# Side-chain preferences of a nanobody against serine acetyltransferase

The starting design is a nanobody (VHH) that sets all three CDRs against a patch of loops on serine acetyltransferase from Prevotellaceae. Every structure and binding change described here is a computational prediction, unconfirmed by measurement.

Target sequence: MGGGKFKKIFKYIALLYIKRCDAKNNASLGTDLGRGATFGSIPIFPHGIYGIIISPDAVIGKNCRIYHQVTIGNDDRDKLNVPTIGDNVNIYPGAKILGKIKIGNNVRIGANAVVTTDVPDGAFVLAPQPIIKVKQ

Starting nanobody: QVQLQESGGGLVQPGGSLRLSCTASESISNLHKVGWYRQISGKERELVARIFIQNGSTDYSDSVKGRFTITRDNTKNTVYLQMNSLKRGDTAVYYCNAIDFTPSSFEDIWGQGTQVTVSS

Modelled complex:
């Protein structure tokens, strides 16, 4: 009764949990995971799945962390223009990864970053800093 | 603030071995990556090896593949570079580097460097 059977059982429990949470949290994690998005392993959701939207057919690798309000989406031109994301990628709150792009392994995508181009392995991506003005 | 302390450099004959150590003043478990760079006299600083802390994956430059090995010990906050089959062309100052990533910024952290000299 090997570890592979326990791994499959935990995978199914996680899928059922995600599907139930989608309905309650206004989220879409590719709820039809067997039909939609592909995950190399179950992601870590450090703050639950609130507001996470993942397009069908997106590909997400192993050991990823996905924070709340993240969008992994198409480019609103073709539903099949979806991202491919590597292993060990952390995607911080509110980040948007959009279109037919490739995110490499070991990437960090900072909070509220909007990513529409490929990101090489080991890179980190930051949103631009706000403009801060003091008015007298 | 994280500080990096290198040790283990020195003089070695061709074909010899050295082990460099890079010890962080705080836990390395929160860092994005730790790596070794070298500066050969008259050249730009170049990547030698790096390790990504979260999953332990490693990268090596082509010039050192099969001869150098990067490893880590999280309990000692230390990253090691085992350098085997050293050549005269490996003579350089070796620097430890770490990237500390946060969701809104990053910190690029460098050690002071340690000299490795391969000479007969």
């Amino acid at each position: 009764m090997g570890g592979g059977k326990f791994k499959k059982i935990f995978k199914y429990i996680a899928l059922l949990y995600i599907k139930r949470c989608d309905a309650k949290n206004n989220a879409s994690l590719g709820t039809d995971l067997g039909r939609g998005a592909t995950f190399g392993s179950i992601p870590i959701f450090p703050h639950g799945i609130y507001g996470i939207i993942i397009s069908p057919d997106a590909v997400i690798g192993k050991n990823c962390r996905i924070y709340h309000q993240v969008t992994i989406g198409n480019d609103d031109r073709d539903k099949l223009n979806v991202p491919t994301i590597g292993d060990n990628v952390n995607i911080y709150p509110g980040a948007k990864i959009l279109g037919k792009i490739k995110i490499g392994n070991n990437v960090r995508i900072g909070a509220n970053a909007v990513v529409t181009t490929d990101v090489p392995d080991g890179a980190f991506v930051l949103a631009p800093q706000p403009i801060i003005k003091v008015k007298q | 603030q994280v500080q990096l302390q290198e040790s283990g450099g020195g003089l070695v004959q061709p074909g010899g071995s050295l082990r460099l150590s890079c010890t962080a003043s705080e836990s390395i478990s929160n860092l994005h990556k730790v790596g070794w760079y070298r500066q050969i006299s008259g050249k730009e600083r170049e990547l030698v090896a790096r390790i990504f802390i979260q999953n332990g994956s490693t990268d090596y430059s082509d010039s050192v593949k099969g001869r150098f090995t990067i490893t880590r010990d999280n309990t000692k906050n230390t990253v090691y570079l085992q350098m085997n089959s050293l050549k005269r062309g490996d003579t350089a100052v070796y620097y430890c580097n770490a990237i500390d990533f946060t969701p809104s910024s990053f910190e690029d952290i460098w050690g002071q460097g340690t000299q490795v000299t391969v000479s007969s």

Residues are numbered sequentially along each chain, not by an antibody scheme. In CDR1, H32 and K33 hydrogen-bond to the target backbone. In CDR2, F52 rests against target N106 and G122, while Q54, N55 and S57 form hydrogen bonds across target R65, N88, N90 and N106. CDR3 supplies most of the hydrophobic contact, with I99, F101, P103 and F106 together covering target Y92, F124 and L126. Each mutant is compared with the incumbent, the best design up to that point.

## 1. H32->F and F106->Y

Together, H32->F in CDR1 and F106->Y in CDR3 are predicted to boost binding greatly, and both are carried forward. H32 hydrogen-bonds to the backbone of target N106 and G122 and leans on R108. F32 gives up those bonds and lies against target N106, R108 and F124. Binder Y106 keeps target F124, though in this model it loses L126. Broader packing at position 32 is a plausible source of the gain, but neither mutation is tested alone.

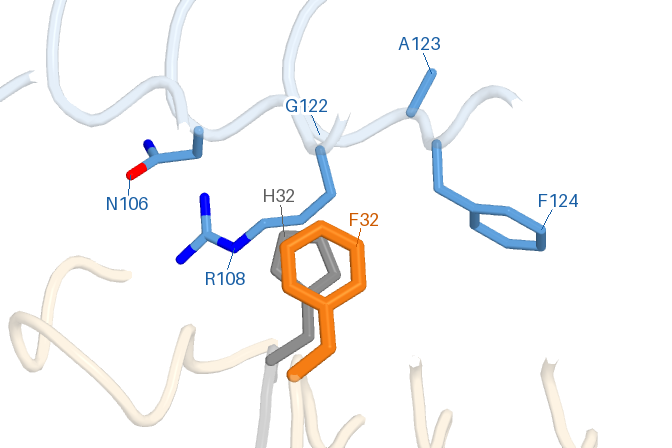
H32->F among target N106, R108, G122, A123 and F124, with the old side chain gray, the new one orange and target residues blue. Each close-up shows one of several predicted models, with close polar atoms joined by dashes; only those that persist from model to model count as bonds in the text.

## 2. K33->L

K33->L in CDR1 scores far below the incumbent. The lysine donates a hydrogen bond to the backbone of target G122, which leucine cannot do, and the mutant cannot be placed reliably on the target. That bond may help anchor the loop, and K33 stays.

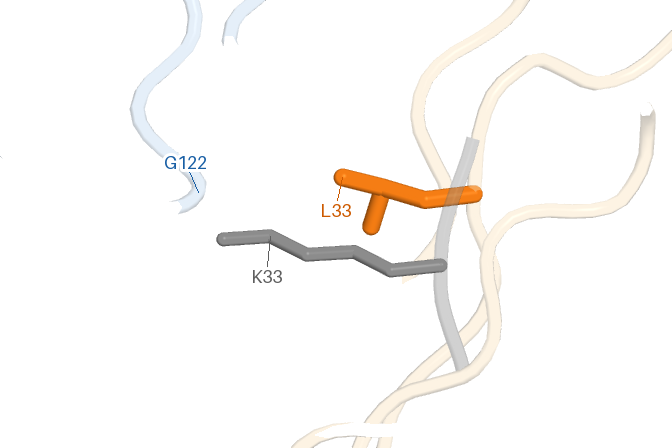
K33->L beside target G122.

## 3. R50->Y and F101->Y

Combining R50->Y in CDR2 with F101->Y in CDR3 is predicted to be very harmful, and neither is kept. R50 only grazes target D121 and G122, whereas F101 nestles among target Y92, R108, F124 and L126. An added hydroxyl may be awkward in so closely packed a site, but the mutant has no dependable binding geometry and either mutation could be responsible.

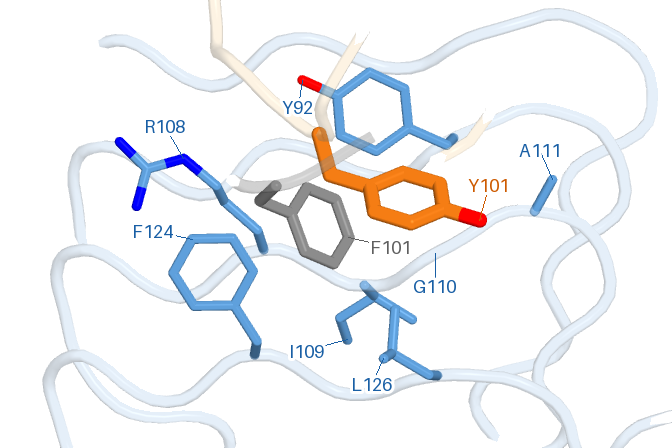
F101->Y with surrounding target residues, including Y92, R108, F124 and L126.

## 4. F32->Y

F32->Y is predicted to diminish binding sharply, so F32 remains. The phenylalanine fits against target N106, R108 and F124, while the tyrosine mutant finds no convincing placement. Since the two differ only by a hydroxyl, the ring tip probably lacks either room or a partner for a polar group.

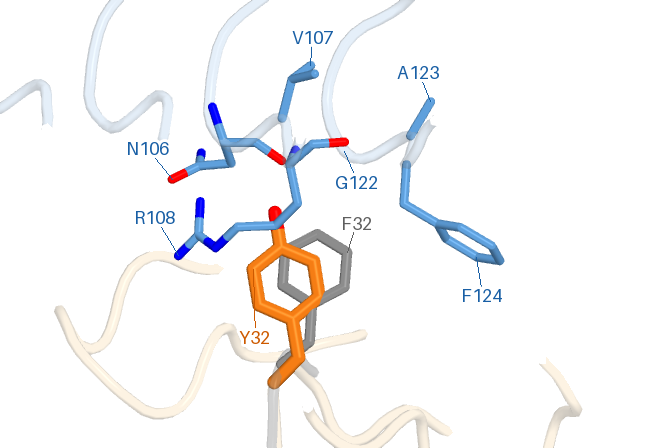
F32->Y laid onto the earlier design's pose, near target N106, R108, G122 and F124.

## 5. S104->T

The CDR3 mutant S104->T scores above the incumbent and replaces it. Serine and threonine make the same backbone hydrogen bond to target Q129, so the contacts do not explain the gain. Threonine's branched side chain might steady the loop in its bound shape.

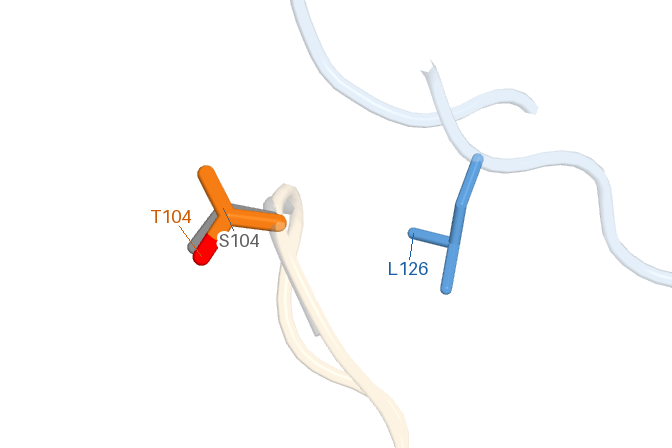
S104->T near target L126.

## 6. P103->A

P103->A in CDR3 is predicted to be harmful and is set aside. Alanine preserves both the packing against target Y92 and the main-chain hydrogen bond with target A111, and binder F32 even gains contact with target A123. The cost may instead lie in flexibility, because proline's ring restrains the backbone as alanine cannot.

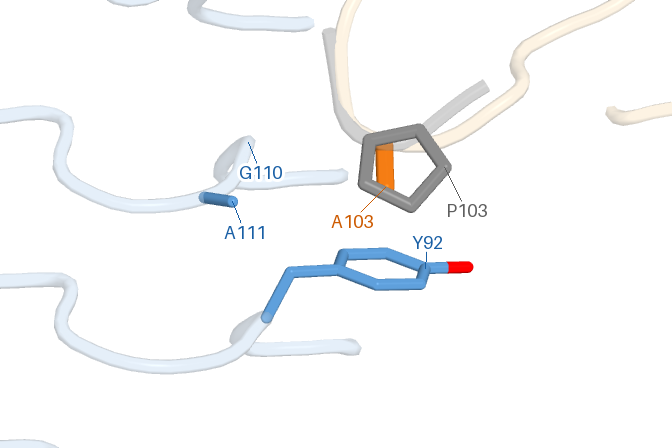
P103->A beside target Y92, G110 and A111.

## 7. F52->I and F101->Y

With F52->I in CDR2 and F101->Y in CDR3, the design scores far below the incumbent, which stands. F52 normally covers target N106 and G122, and F101 sits among target Y92, R108, F124 and L126. The mutant's position is too uncertain to assign new contacts. Branched isoleucine may fit against a glycine less well than a flat ring does, but its effect cannot be separated from the tyrosine's.

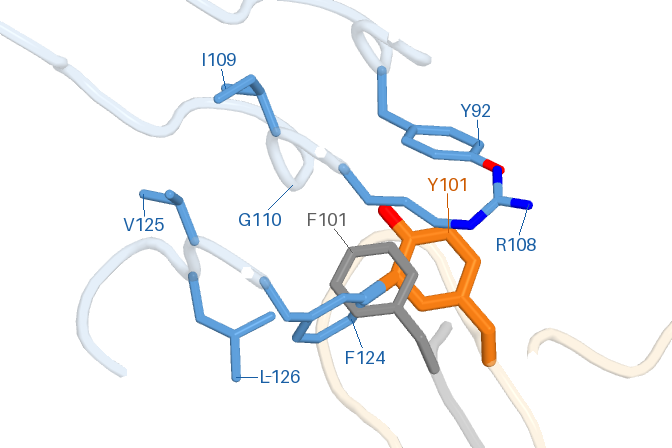
F101->Y amid target Y92, R108, G110, F124 and L126.

## 8. F32->S

F32->S is predicted to diminish binding severely and is discarded. In the incumbent, F32 spans target N106, R108, G122 and F124, of which serine reaches only F124. Binder K33 also loses its bond to target G122, and binder Y106 loses a contact with target L126 that the incumbent makes. The large ring thus appears to support the interface beyond its own site.

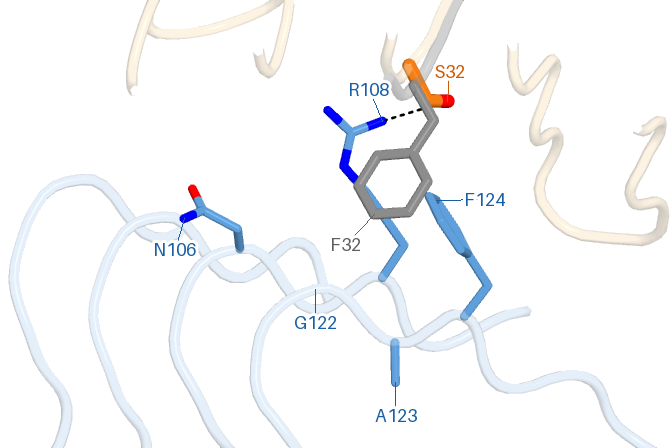
F32->S with target N106, R108, G122, A123 and F124.

## 9. S57->H and T102->L

The pairing of S57->H in CDR2 and T102->L in CDR3 scores below the incumbent and is not retained. Serine hydrogen-bonds to target N106, which histidine merely brushes. Position 102 only skims target L126 with either side chain. The lost hydrogen bond is the likelier cause, although the pair does not isolate it.

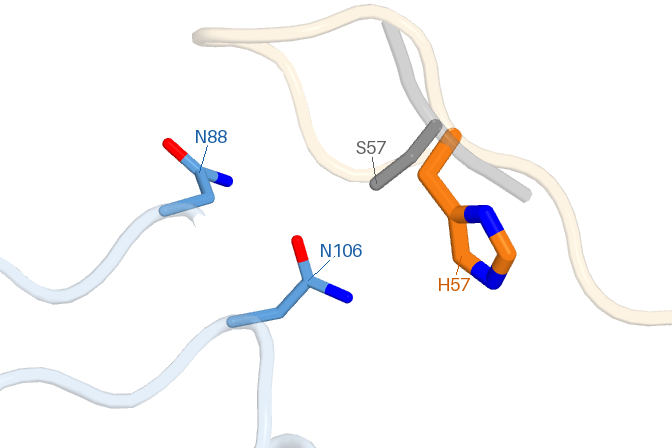
S57->H beside target N88 and N106.

## 10. R50->H

R50->H in CDR2 is predicted to diminish binding, leaving arginine in place. R50 has only marginal contact with target D121 and G122, and histidine makes no lasting contact at all. A long, positive side chain may be useful here through attraction to the acidic D121, even without close packing.

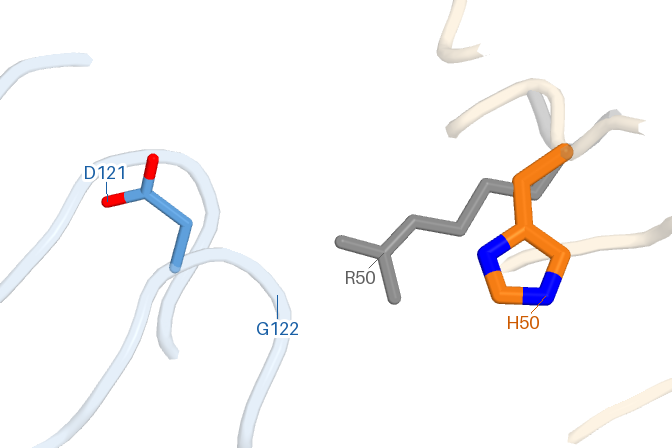
R50->H near target D121 and G122.

## 11. F101->L

F101->L is predicted to be highly harmful and is dropped. The CDR3 phenylalanine bridges target Y92, R108, F124 and L126, and with leucine no trustworthy complex emerges. Hydrophobicity alone seems insufficient, perhaps because leucine lacks the reach and flat face of the ring.

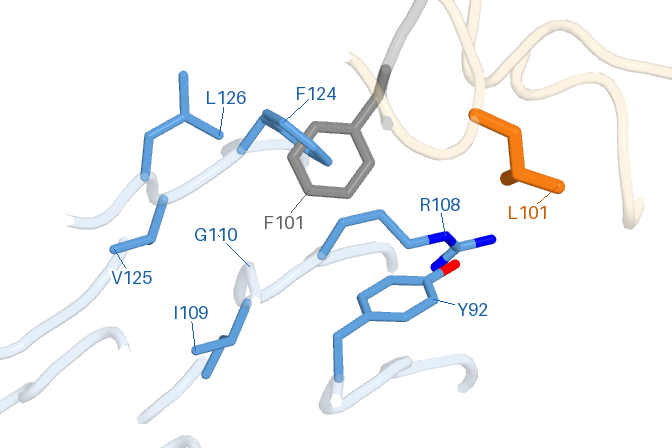
F101->L among target Y92, R108, F124 and L126.

## 12. F52->L and S105->Y

A mutant carrying F52->L in CDR2 and S105->Y in CDR3 scores far below the incumbent, and neither mutation is kept. It removes the ring lying on target N106 and G122 and adds bulk where serine scarcely meets target L126. Its placement is unresolved, so either lost packing or crowding could account for the result.

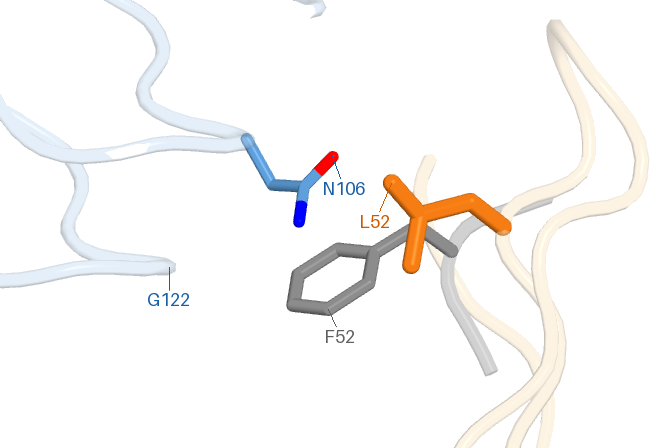
F52->L beside target N106 and G122.

## 13. F101->M

F101->M scores below the incumbent, though less drastically than the leucine mutant. Methionine holds on to target R108 and F124 but loses Y92 and L126. Its longer, flexible chain may stand in for part of the ring without covering the whole site. F101 is retained.

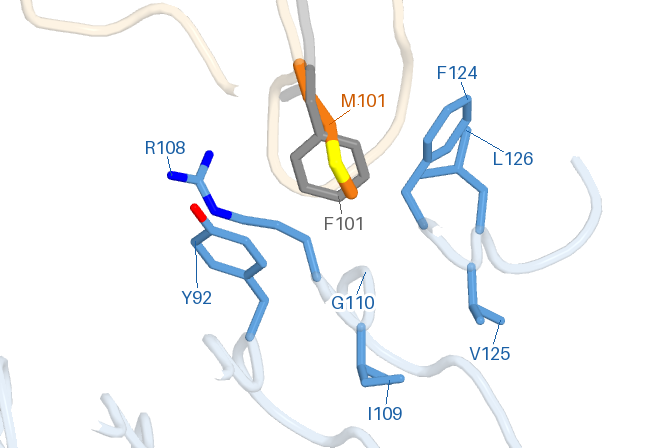
F101->M among target Y92, R108, F124 and L126.

## 14. Q54->Y and F101->Y

Q54->Y in CDR2 with F101->Y in CDR3 is predicted to diminish binding greatly, so the incumbent is unchanged. Y101 keeps the phenylalanine's packing partners and adds hydrogen bonds to the backbone of target G110 and V125. Y54, however, forfeits glutamine's bond to target N90 and hardly reaches target R108. Packing is also lost between binder F32 and target N106, and between binder N55 and target N88.

The new bonds apparently fail to offset these losses. All three mutants containing F101->Y fare very poorly, which casts suspicion on it, but each carries a second mutation.

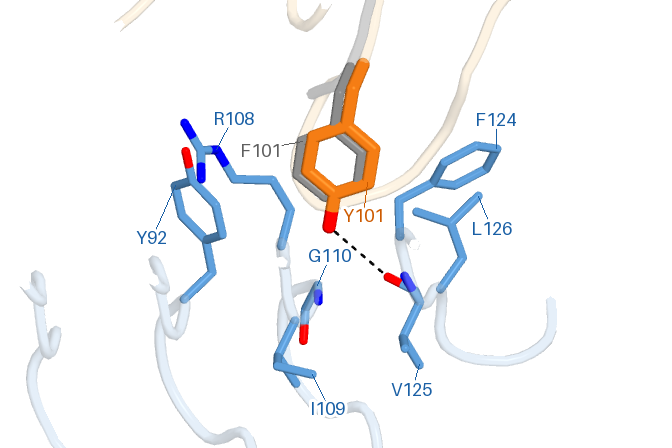
F101->Y with target Y92, R108, G110, F124, V125 and L126.

## 15. N55->S and S57->D

The CDR2 mutations N55->S and S57->D are predicted to be helpful, and this mutant becomes the incumbent. S55 gives up asparagine's hydrogen bond to target N88 but still rests against it and still bonds to target N106. D57 keeps serine's bond to that same N106 and adds packing against it, while binder F32 gains target A123. A shorter residue at 55 and a larger one at 57 may seat the loop more snugly, though the credit belongs to the pair.

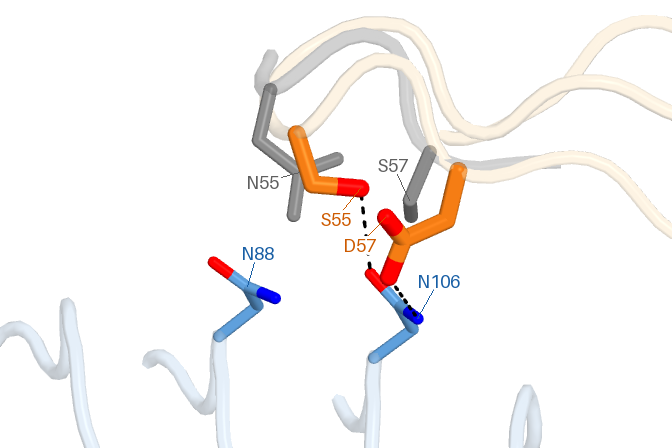
N55->S and S57->D beside target N88 and N106.

## 16. Q54->G and D57->S

Introducing Q54->G and D57->S into CDR2 gives a design that scores below the incumbent and is not adopted. Glycine loses the hydrogen bond to target N90 and has no stable contact. Serine at 57, now alongside S55, only skirts target N88 and N106, and binder F32 loses target A123. Weakened polar contacts at either mutated position could explain the decline.

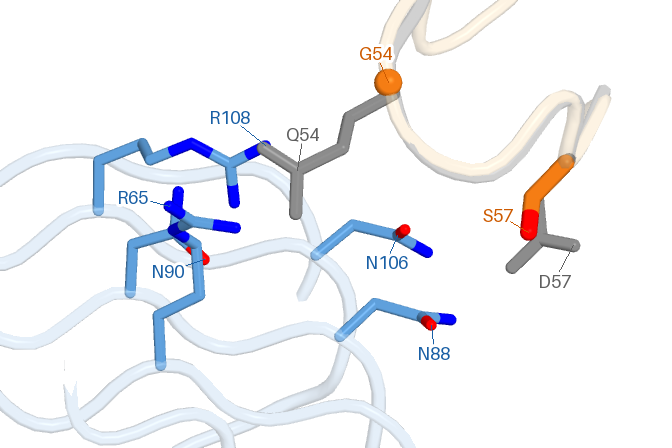
Q54->G and D57->S with target R65, N88, N90, N106 and R108.

## The resulting design and what the target favors

Mutant 15 is the best design overall. It carries H32->F, N55->S, S57->D, S104->T and F106->Y, scores far above the starting nanobody, and has a confidently modelled interface.

Final nanobody: QVQLQESGGGLVQPGGSLRLSCTASESISNLFKVGWYRQISGKERELVARIFIQSGDTDYSDSVKGRFTITRDNTKNTVYLQMNSLKRGDTAVYYCNAIDFTPTSYEDIWGQGTQVTVSS

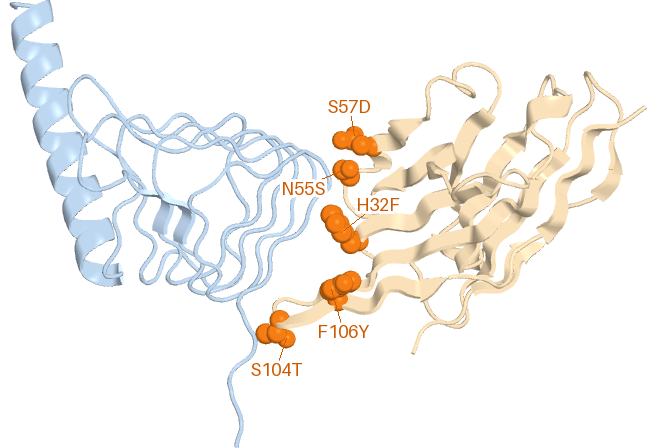
The final complex, with the target pale blue, the binder pale orange and side chains that differ from the start as orange spheres.

The predictions favor an aromatic core built on binder F32 and F101, which both contact target R108 and F124, supported by I99 and Y106. Phenylalanine is preferred to tyrosine or serine at 32, and to leucine or methionine at 101. Tyrosine at 101 and aliphatic replacements for binder F52 also look unfavorable, although that evidence comes only from double mutants.

Around this core, the predictions favor polar side chains that reach specific partners: K33 to the backbone of target G122, Q54 to target N90, the S55 and D57 pair to target N106, and R50 near target D121. In CDR3 they favor proline at 103 and threonine at 104, where the backbone makes the hydrogen bonds. The changes to avoid are those that shrink the central rings or add a hydroxyl to them, remove the proline, or strip the polar anchors of their partners.